# Fitting a nanobody to a DUF6869 protein

The target was a DUF6869 domain-containing protein from Rhodobacterales, possibly a single domain of it. The site spanned helices and loops, mixing hydrophobic side chains with charged ones. Every structure and binding outcome here was computed, and nothing was measured.

Target sequence: MIPRATVAAALDLPADTDALPEGDLPVDRLARRMLDAMARPDTDETNLWTLDLFHHLCRSAPDLALDTVLAMLDAAPDSAAEIGAGPLTDLMTASGAEVIDRIEGDDRPALTDALREVDATTFEHPFLRARIEAAQG

Starting nanobody: EVQLVESGGGLVQPGRSLTLSCAASGSTISGHIMGWYRQAPGKQRELVAAIQTKRTVYADSVKGRFTISRDNAKNSIYLQMNSLRPEDTALYYCARANYYEGVWDYWGQGTQVTVSS

Here is the predicted structure of the unmutated complex.
Amino acid sequence: MIPRATVAAALDLPADTDALPEGDLPVDRLARRMLDAMARPDTDETNLWTLDLFHHLCRSAPDLALDTVLAMLDAAPDSAAEIGAGPLTDLMTASGAEVIDRIEGDDRPALTDALREVDATTFEHPFLRARIEAAQG
Amino acid sequence: EVQLVESGGGLVQPGRSLTLSCAASGSTISGHIMGWYRQAPGKQRELVAAIQTKRTVYADSVKGRFTISRDNAKNSIYLQMNSLRPEDTALYYCARANYYEGVWDYWGQGTQVTVSS
Repeated sequence: MIPRATVAAALDLPADTDALPEGDLPVDRLARRMLDAMARPDTDETNLWTLDLFHHLCRSAPDLALDTVLAMLDAAPDSAAEIGAGPLTDLMTASGAEVIDRIEGDDRPALTDALREVDATTFEHPFLRARIEAAQG
Repeated sequence: EVQLVESGGGLVQPGRSLTLSCAASGSTISGHIMGWYRQAPGKQRELVAAIQTKRTVYADSVKGRFTISRDNAKNSIYLQMNSLRPEDTALYYCARANYYEGVWDYWGQGTQVTVSS
């Protein structure tokens, strides 16, 4: 669950906004909307908010961002390459050190496929780069 | 009950400008995703522009010519249309999206824009 206050902050909405539904946002809901946005990048404007929220999570709550990536991979394993090139790369760039232990402990084939799209050469920290490369297989 | 009412349409010559307005009632538009769509005869409804608190998005066919804006005090959005072309001829709709569910849940009735010599 992503706290409602976190969603409001990520979207530059007041804490008391009436523009958001009541309650917290389930990670699976964000994952589905991100997949919808990726499938229709030029025409699905109702999902504009998903990138702003996901990038906020990458910095402020990296475990929730990883939960979201894993939910995307579970829902759409055939999209692993796109998930790897987009949101997973964004997460690793922002907070790779915070999530790499969980990534190494996860055995989803779709996660390995997504990781292969992360360009490890863009990571300057040599230990993080080596761990990413090892997880890519 | 949320209602969206478009206005400002009309017949204009190519190269001229027109401003569309969409006034909302029954709920504020502040913080919501709002958009302009258009539908020409025999074509599918297509996005023209959308606005959310951090960003605006435009269809490629209107970039640089059209501008979406929001005035929360008037509970309205606008579409400034410059350098109008015959292919901009369409019924223009205002819409509001629901967060989380990925759908446009309120639509106006539309205002006709006709660009012709």

Each step made replacements in the reference, the best design so far. Residues belong to the binder unless marked as the target's.

## The CDR3 loop and its neighbours

In the model, H32F/R55N/G102N probably impaired binding. Phe32 added contact with target Asp18, and Asn102 hydrogen-bonded to target Asn47 and Trp49. However, Gly102's backbone hydrogen bond to target Thr46 disappeared, and Arg55's salt bridge to target Asp52 became a hydrogen bond. Those losses may have outweighed the gains.

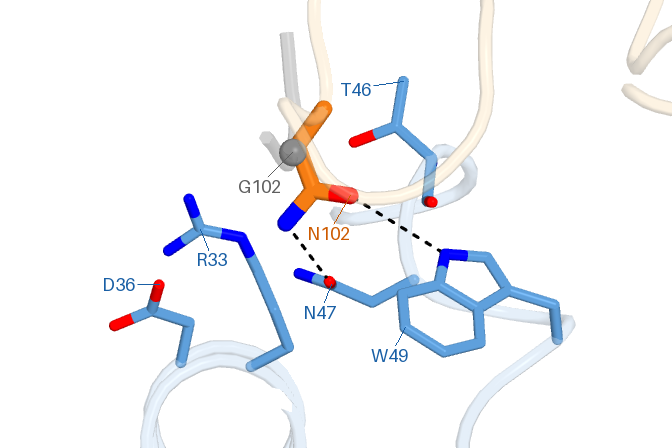
G102N near target Thr46, Asn47 and Trp49, with the old side chain gray, the new orange and target residues blue. Dashes in these pictures mark polar contacts in a single prediction; the description keeps to bonds found in a majority of the models.

With Y99P/Y100F, predicted binding appeared greatly diminished. The original tyrosines had covered a hydrophobic patch including target Leu11, Leu20 and Trp49, and the variant could not be placed reliably. Proline removes an aromatic ring and constrains the backbone, making it a suspect, though it was not tested alone.

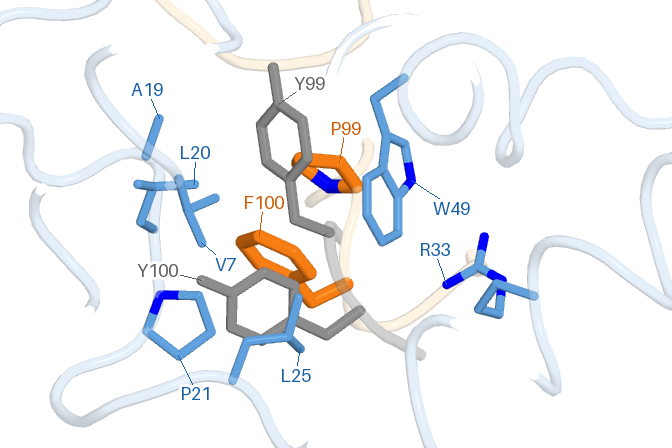
Y99P/Y100F near target Leu20, Pro21 and Trp49.

When G31E/E101D/G102T was applied, computed binding went down. Asp101 gained a salt bridge to target Arg29. Glu31 hydrogen-bonded to target Thr17 but sat near the like charge of target Asp18, while Thr102 lost the backbone bond to target Thr46. Either drawback could have mattered.

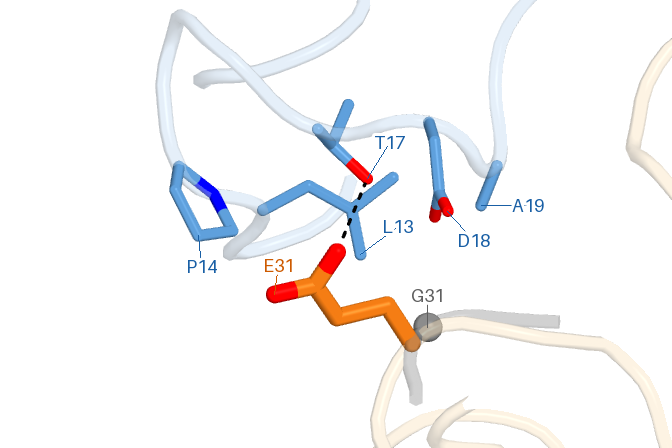
G31E near target Pro14, Thr17 and Asp18.

Where G31P/A97S was made, predicted affinity fell sharply. Gly31 had only grazed target Leu13 and Ala19, and Ala97 had rested against target Thr46. Proline may have distorted CDR1, but there was no trustworthy complex to inspect.

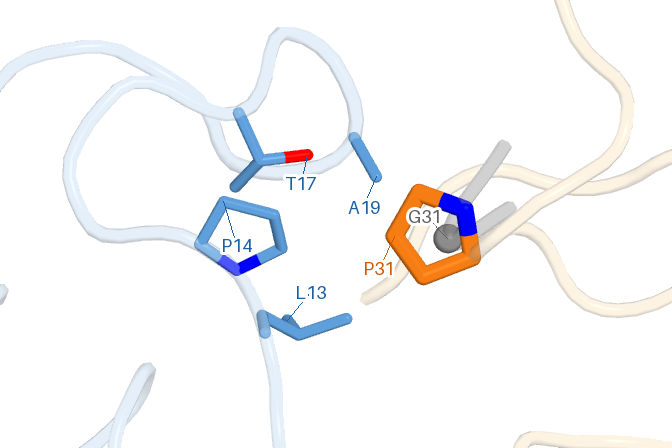
G31P near target Leu13 and Ala19.

The T28R/R55K/G102Y variant was expected to bind more weakly than the reference. Arg28 found no lasting partner, and Lys55 kept the salt bridge to target Asp52 but lost contact with target Leu48. Tyr102 reached target Arg40, yet once again a side chain here came without glycine's backbone bond to target Thr46.

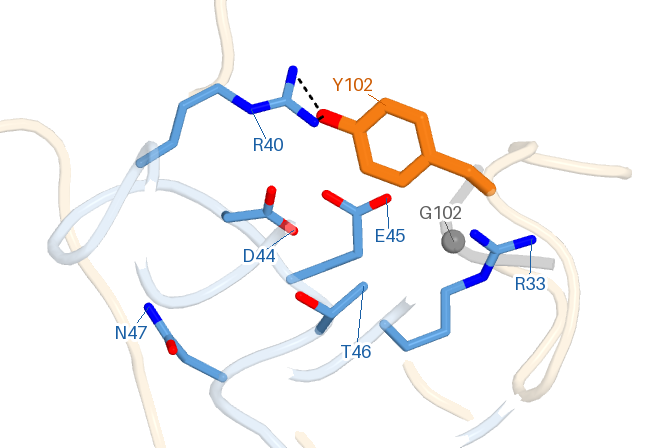
G102Y near target Arg40, Asp44, Glu45 and Thr46.

K54I/Y99F/G102I was predicted to impair binding severely. It removed Lys54's charge beside target Asp12 and Asp52, took away Tyr99's hydroxyl and put a branched side chain at 102. No dependable structure emerged to separate these effects.

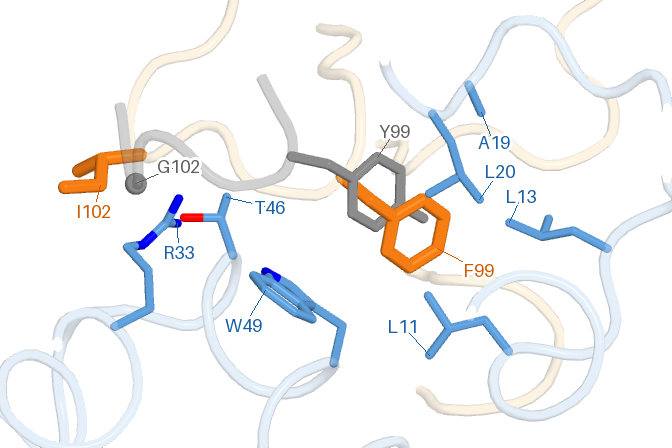
Y99F/G102I near target Leu11, Thr46 and Trp49.

In the presence of K54A/Y99D/G102A, modelled binding appeared much diminished. The binder's placement was uncertain, but aspartate would plausibly suit target Leu11, Leu20 and Trp49 poorly, since burying a charge is costly. Losing Lys54 and Gly102 may also have contributed. The starting nanobody remained the reference.

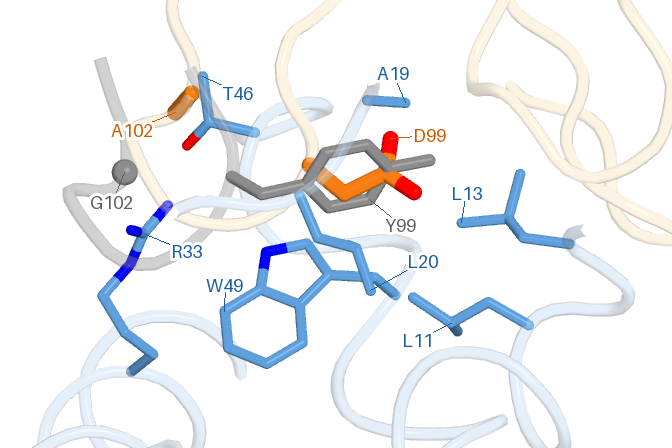
Y99D/G102A near target Leu20, Thr46 and Trp49.

## Around target Asp18 and Glu45

When H32Y/T53P/W104Y was applied, predicted binding went up, and this design became the reference. Tyr32 kept contact with target Ala19 and added packing and a hydrogen bond to the backbone of target Asp18. Tyr104 preserved tryptophan's contacts with target Glu45 and Thr46 while hydrogen-bonding to the glutamate. Tyrosine's pairing of a ring with a hydroxyl seemed to suit both spots, although Pro53 gave up a bond to the backbone of target Leu11.

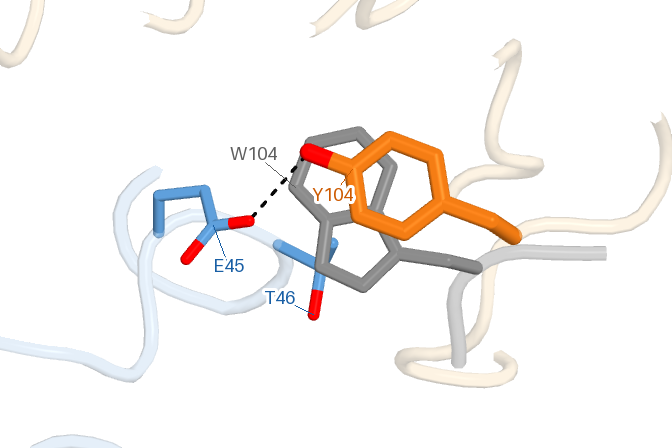
W104Y near target Glu45 and Thr46.

Where I33K/Q52D/V103T was made, computed affinity climbed, and all three replacements were carried forward. Ile33 had leaned on target Thr46, whereas Lys33 formed a salt bridge with target Glu45. Lys54 also gained one with target Asp12. The binder's new Asp52 had no steady contact and Thr103 only brushed target Thr46, so charge pairing was a plausible but unisolated cause.

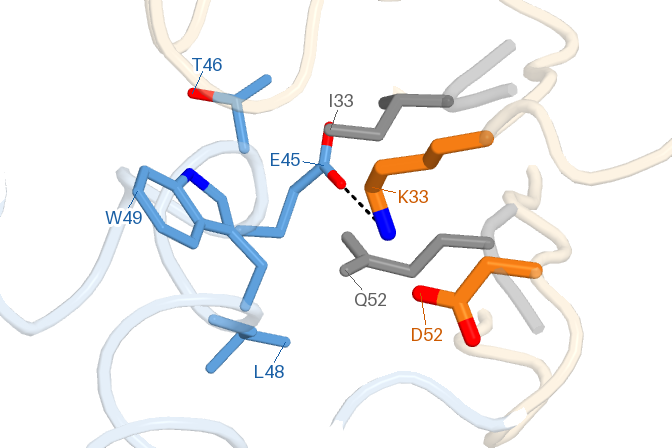
I33K/Q52D near target Glu45, Thr46 and Leu48.

## The CDR3 aromatics and the interface margins

The Y99W/Y100I/Y104R variant was predicted to bind far more weakly than the reference. Trp99 touched more of the target, but the smaller Ile100 lost target Val7, Leu25 and the backbone bond to target Arg33. Arg104 paired with target Asp44 while abandoning target Glu45 and Thr46. The new contacts apparently could not replace the old.

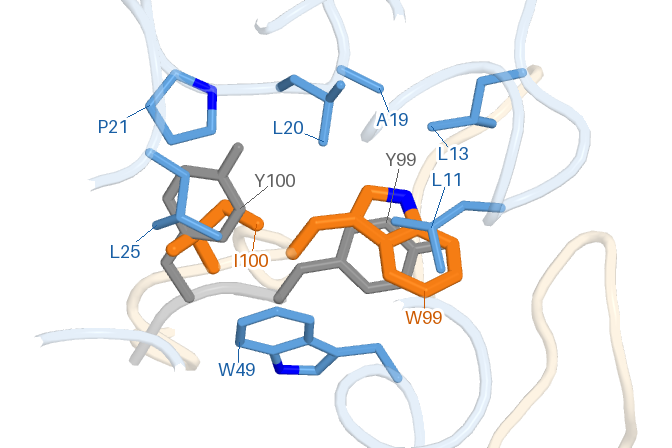
Y99W/Y100I near target Leu20, Leu25 and Trp49.

By the model's estimate, T56I/A97G probably improved binding, and it joined the reference. Neither position had steady contact with the target before or after. Arg55 regained its packing against target Leu48, perhaps through a shift in the loops, but the contacts offered no direct explanation.

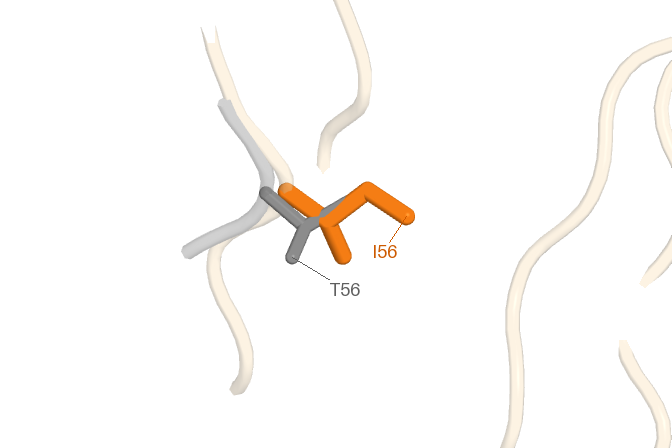
T56I, with no target residue close enough to draw.

## Where CDR1 and CDR2 met the target

With Y32F/P53A, computed binding appeared strongly diminished. Phe32 still lay against target Asp18 and Ala19 but, lacking a hydroxyl, lost the hydrogen bond. Ala53 lost proline's contact with target Asp12. Farther away, the polar links from Lys33 and Tyr104 to target Glu45 vanished, suggesting a wider shift.

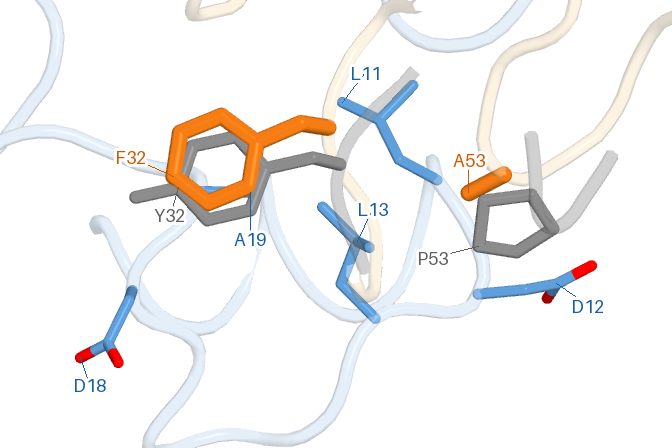
Y32F/P53A near target Asp12, Leu13 and Asp18.

When R55L/Y104T was applied, expected binding went down steeply. Arg55 had paired with target Asp52, and Tyr104 had hydrogen-bonded to target Glu45. Leucine has no charge and threonine has little reach, so both links were probably lost, though the complex was too uncertain to tell.

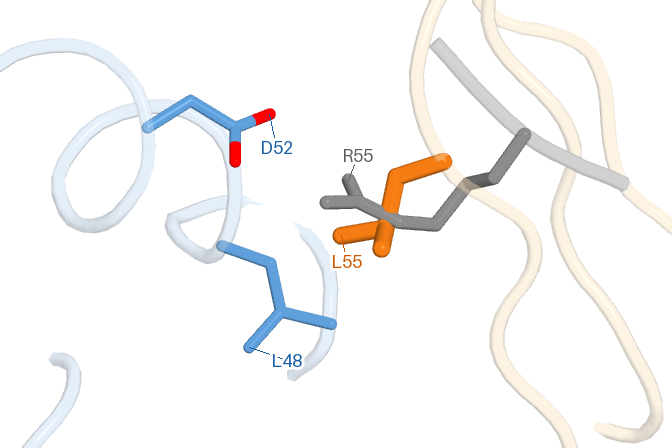
R55L near target Leu48 and Asp52.

Where Y32H/P53T/Y104W restored three starting residues, predicted affinity dropped heavily. Thr53 recovered its bond to the backbone of target Leu11, but the tyrosines' hydrogen bonds to target Asp18 and Glu45 disappeared, as did Lys33's salt bridge. This supported the earlier trio as a group without apportioning credit.

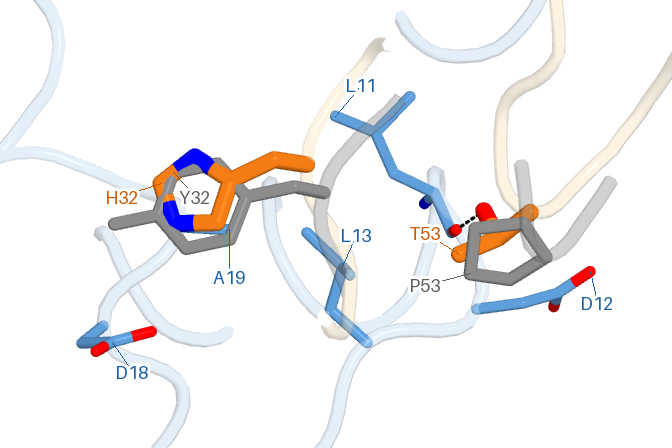
Y32H/P53T near target Leu11, Asp18 and Ala19.

## CDR1 and the hydrophobic patch

The G31L/Y99W variant was expected to bind much more weakly than the reference. Leu31 gained packing against target Leu13 and Pro14, and Trp99 added target Leu13 and Ala19. Meanwhile, Thr28 and Tyr32 stopped packing against target Asp18, and Lys33 lost its salt bridge. The extra bulk may have displaced CDR1.

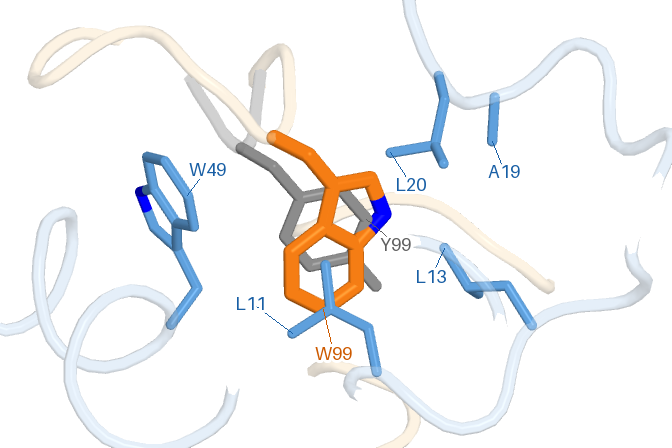
Y99W near target Leu13, Ala19 and Trp49.

Y32Q/Y100K was predicted to impair binding greatly. It removed the ring beside target Asp18 and put a charge where Tyr100 had met target Val7, Leu20 and Leu25, close to target Arg29 and Arg33. Lost packing and repulsion were both plausible, but no reliable arrangement was found.

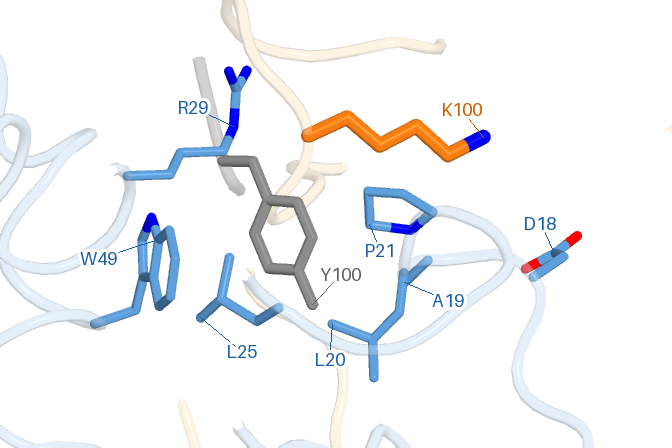
Y100K near target Leu20, Leu25 and Arg29.

In the presence of Y32F/K54R/Y100W, modelled binding appeared sharply diminished. Arg54 added a salt bridge to target Asp52 while keeping the one to target Asp12. Against that, Phe32 again lacked the bond to target Asp18, Trp100 lost contact with target Trp49, and Glu101 lost its salt bridge to target Arg33. These losses seemingly outweighed the added charge pair.

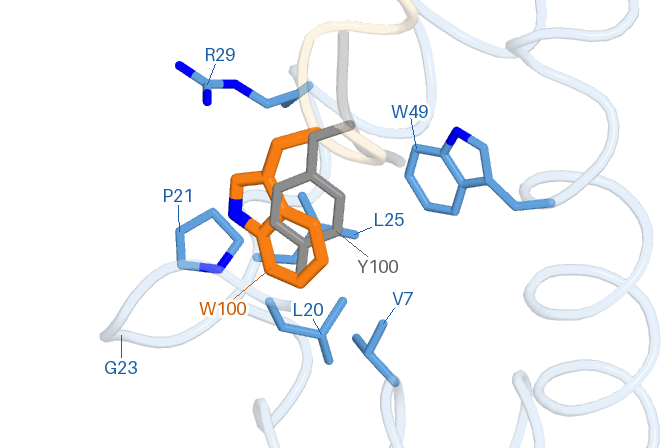
Y100W near target Val7, Leu25 and Trp49.

## The whole interface

The best design carried H32Y/I33K/Q52D/T53P/T56I/A97G/V103T/W104Y. It was predicted to bind far better than the start, with a confidently modelled interface.

Final nanobody: EVQLVESGGGLVQPGRSLTLSCAASGSTISGYKMGWYRQAPGKQRELVAAIDPKRIVYADSVKGRFTISRDNAKNSIYLQMNSLRPEDTALYYCARGNYYEGTYDYWGQGTQVTVSS

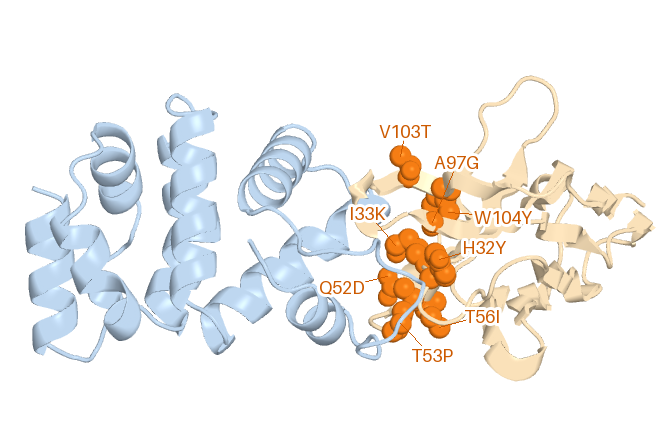
The final complex, with the target pale blue, the binder pale orange and changed side chains as orange spheres.

The predictions favored an aromatic centre surrounded by well-placed polar partners. Tyr99 and Tyr100 covered the hydrophobic patch around target Leu20 and Trp49, while Gly102 offered its backbone to target Thr46. Tyrosines at 32 and 104 combined packing with hydrogen bonds to the backbone of target Asp18 and to target Glu45, and Pro53 rested against target Asp12 and Leu13. Positive side chains at 33, 54 and 55 met target Glu45, Asp12 and Asp52 respectively, and negative Glu101 met target Arg29 and Arg33.

The predictions disfavored every variant that replaced Tyr99, Tyr100 or Arg55, added a side chain at 31 or 102, or gave up the tyrosine at 32 or 104. Because replacements came in groups, these were patterns rather than isolated effects. Extra contacts often accompanied weaker predicted binding when existing hydrogen bonds or salt bridges were lost, so the models favored keeping that network intact over adding bulk.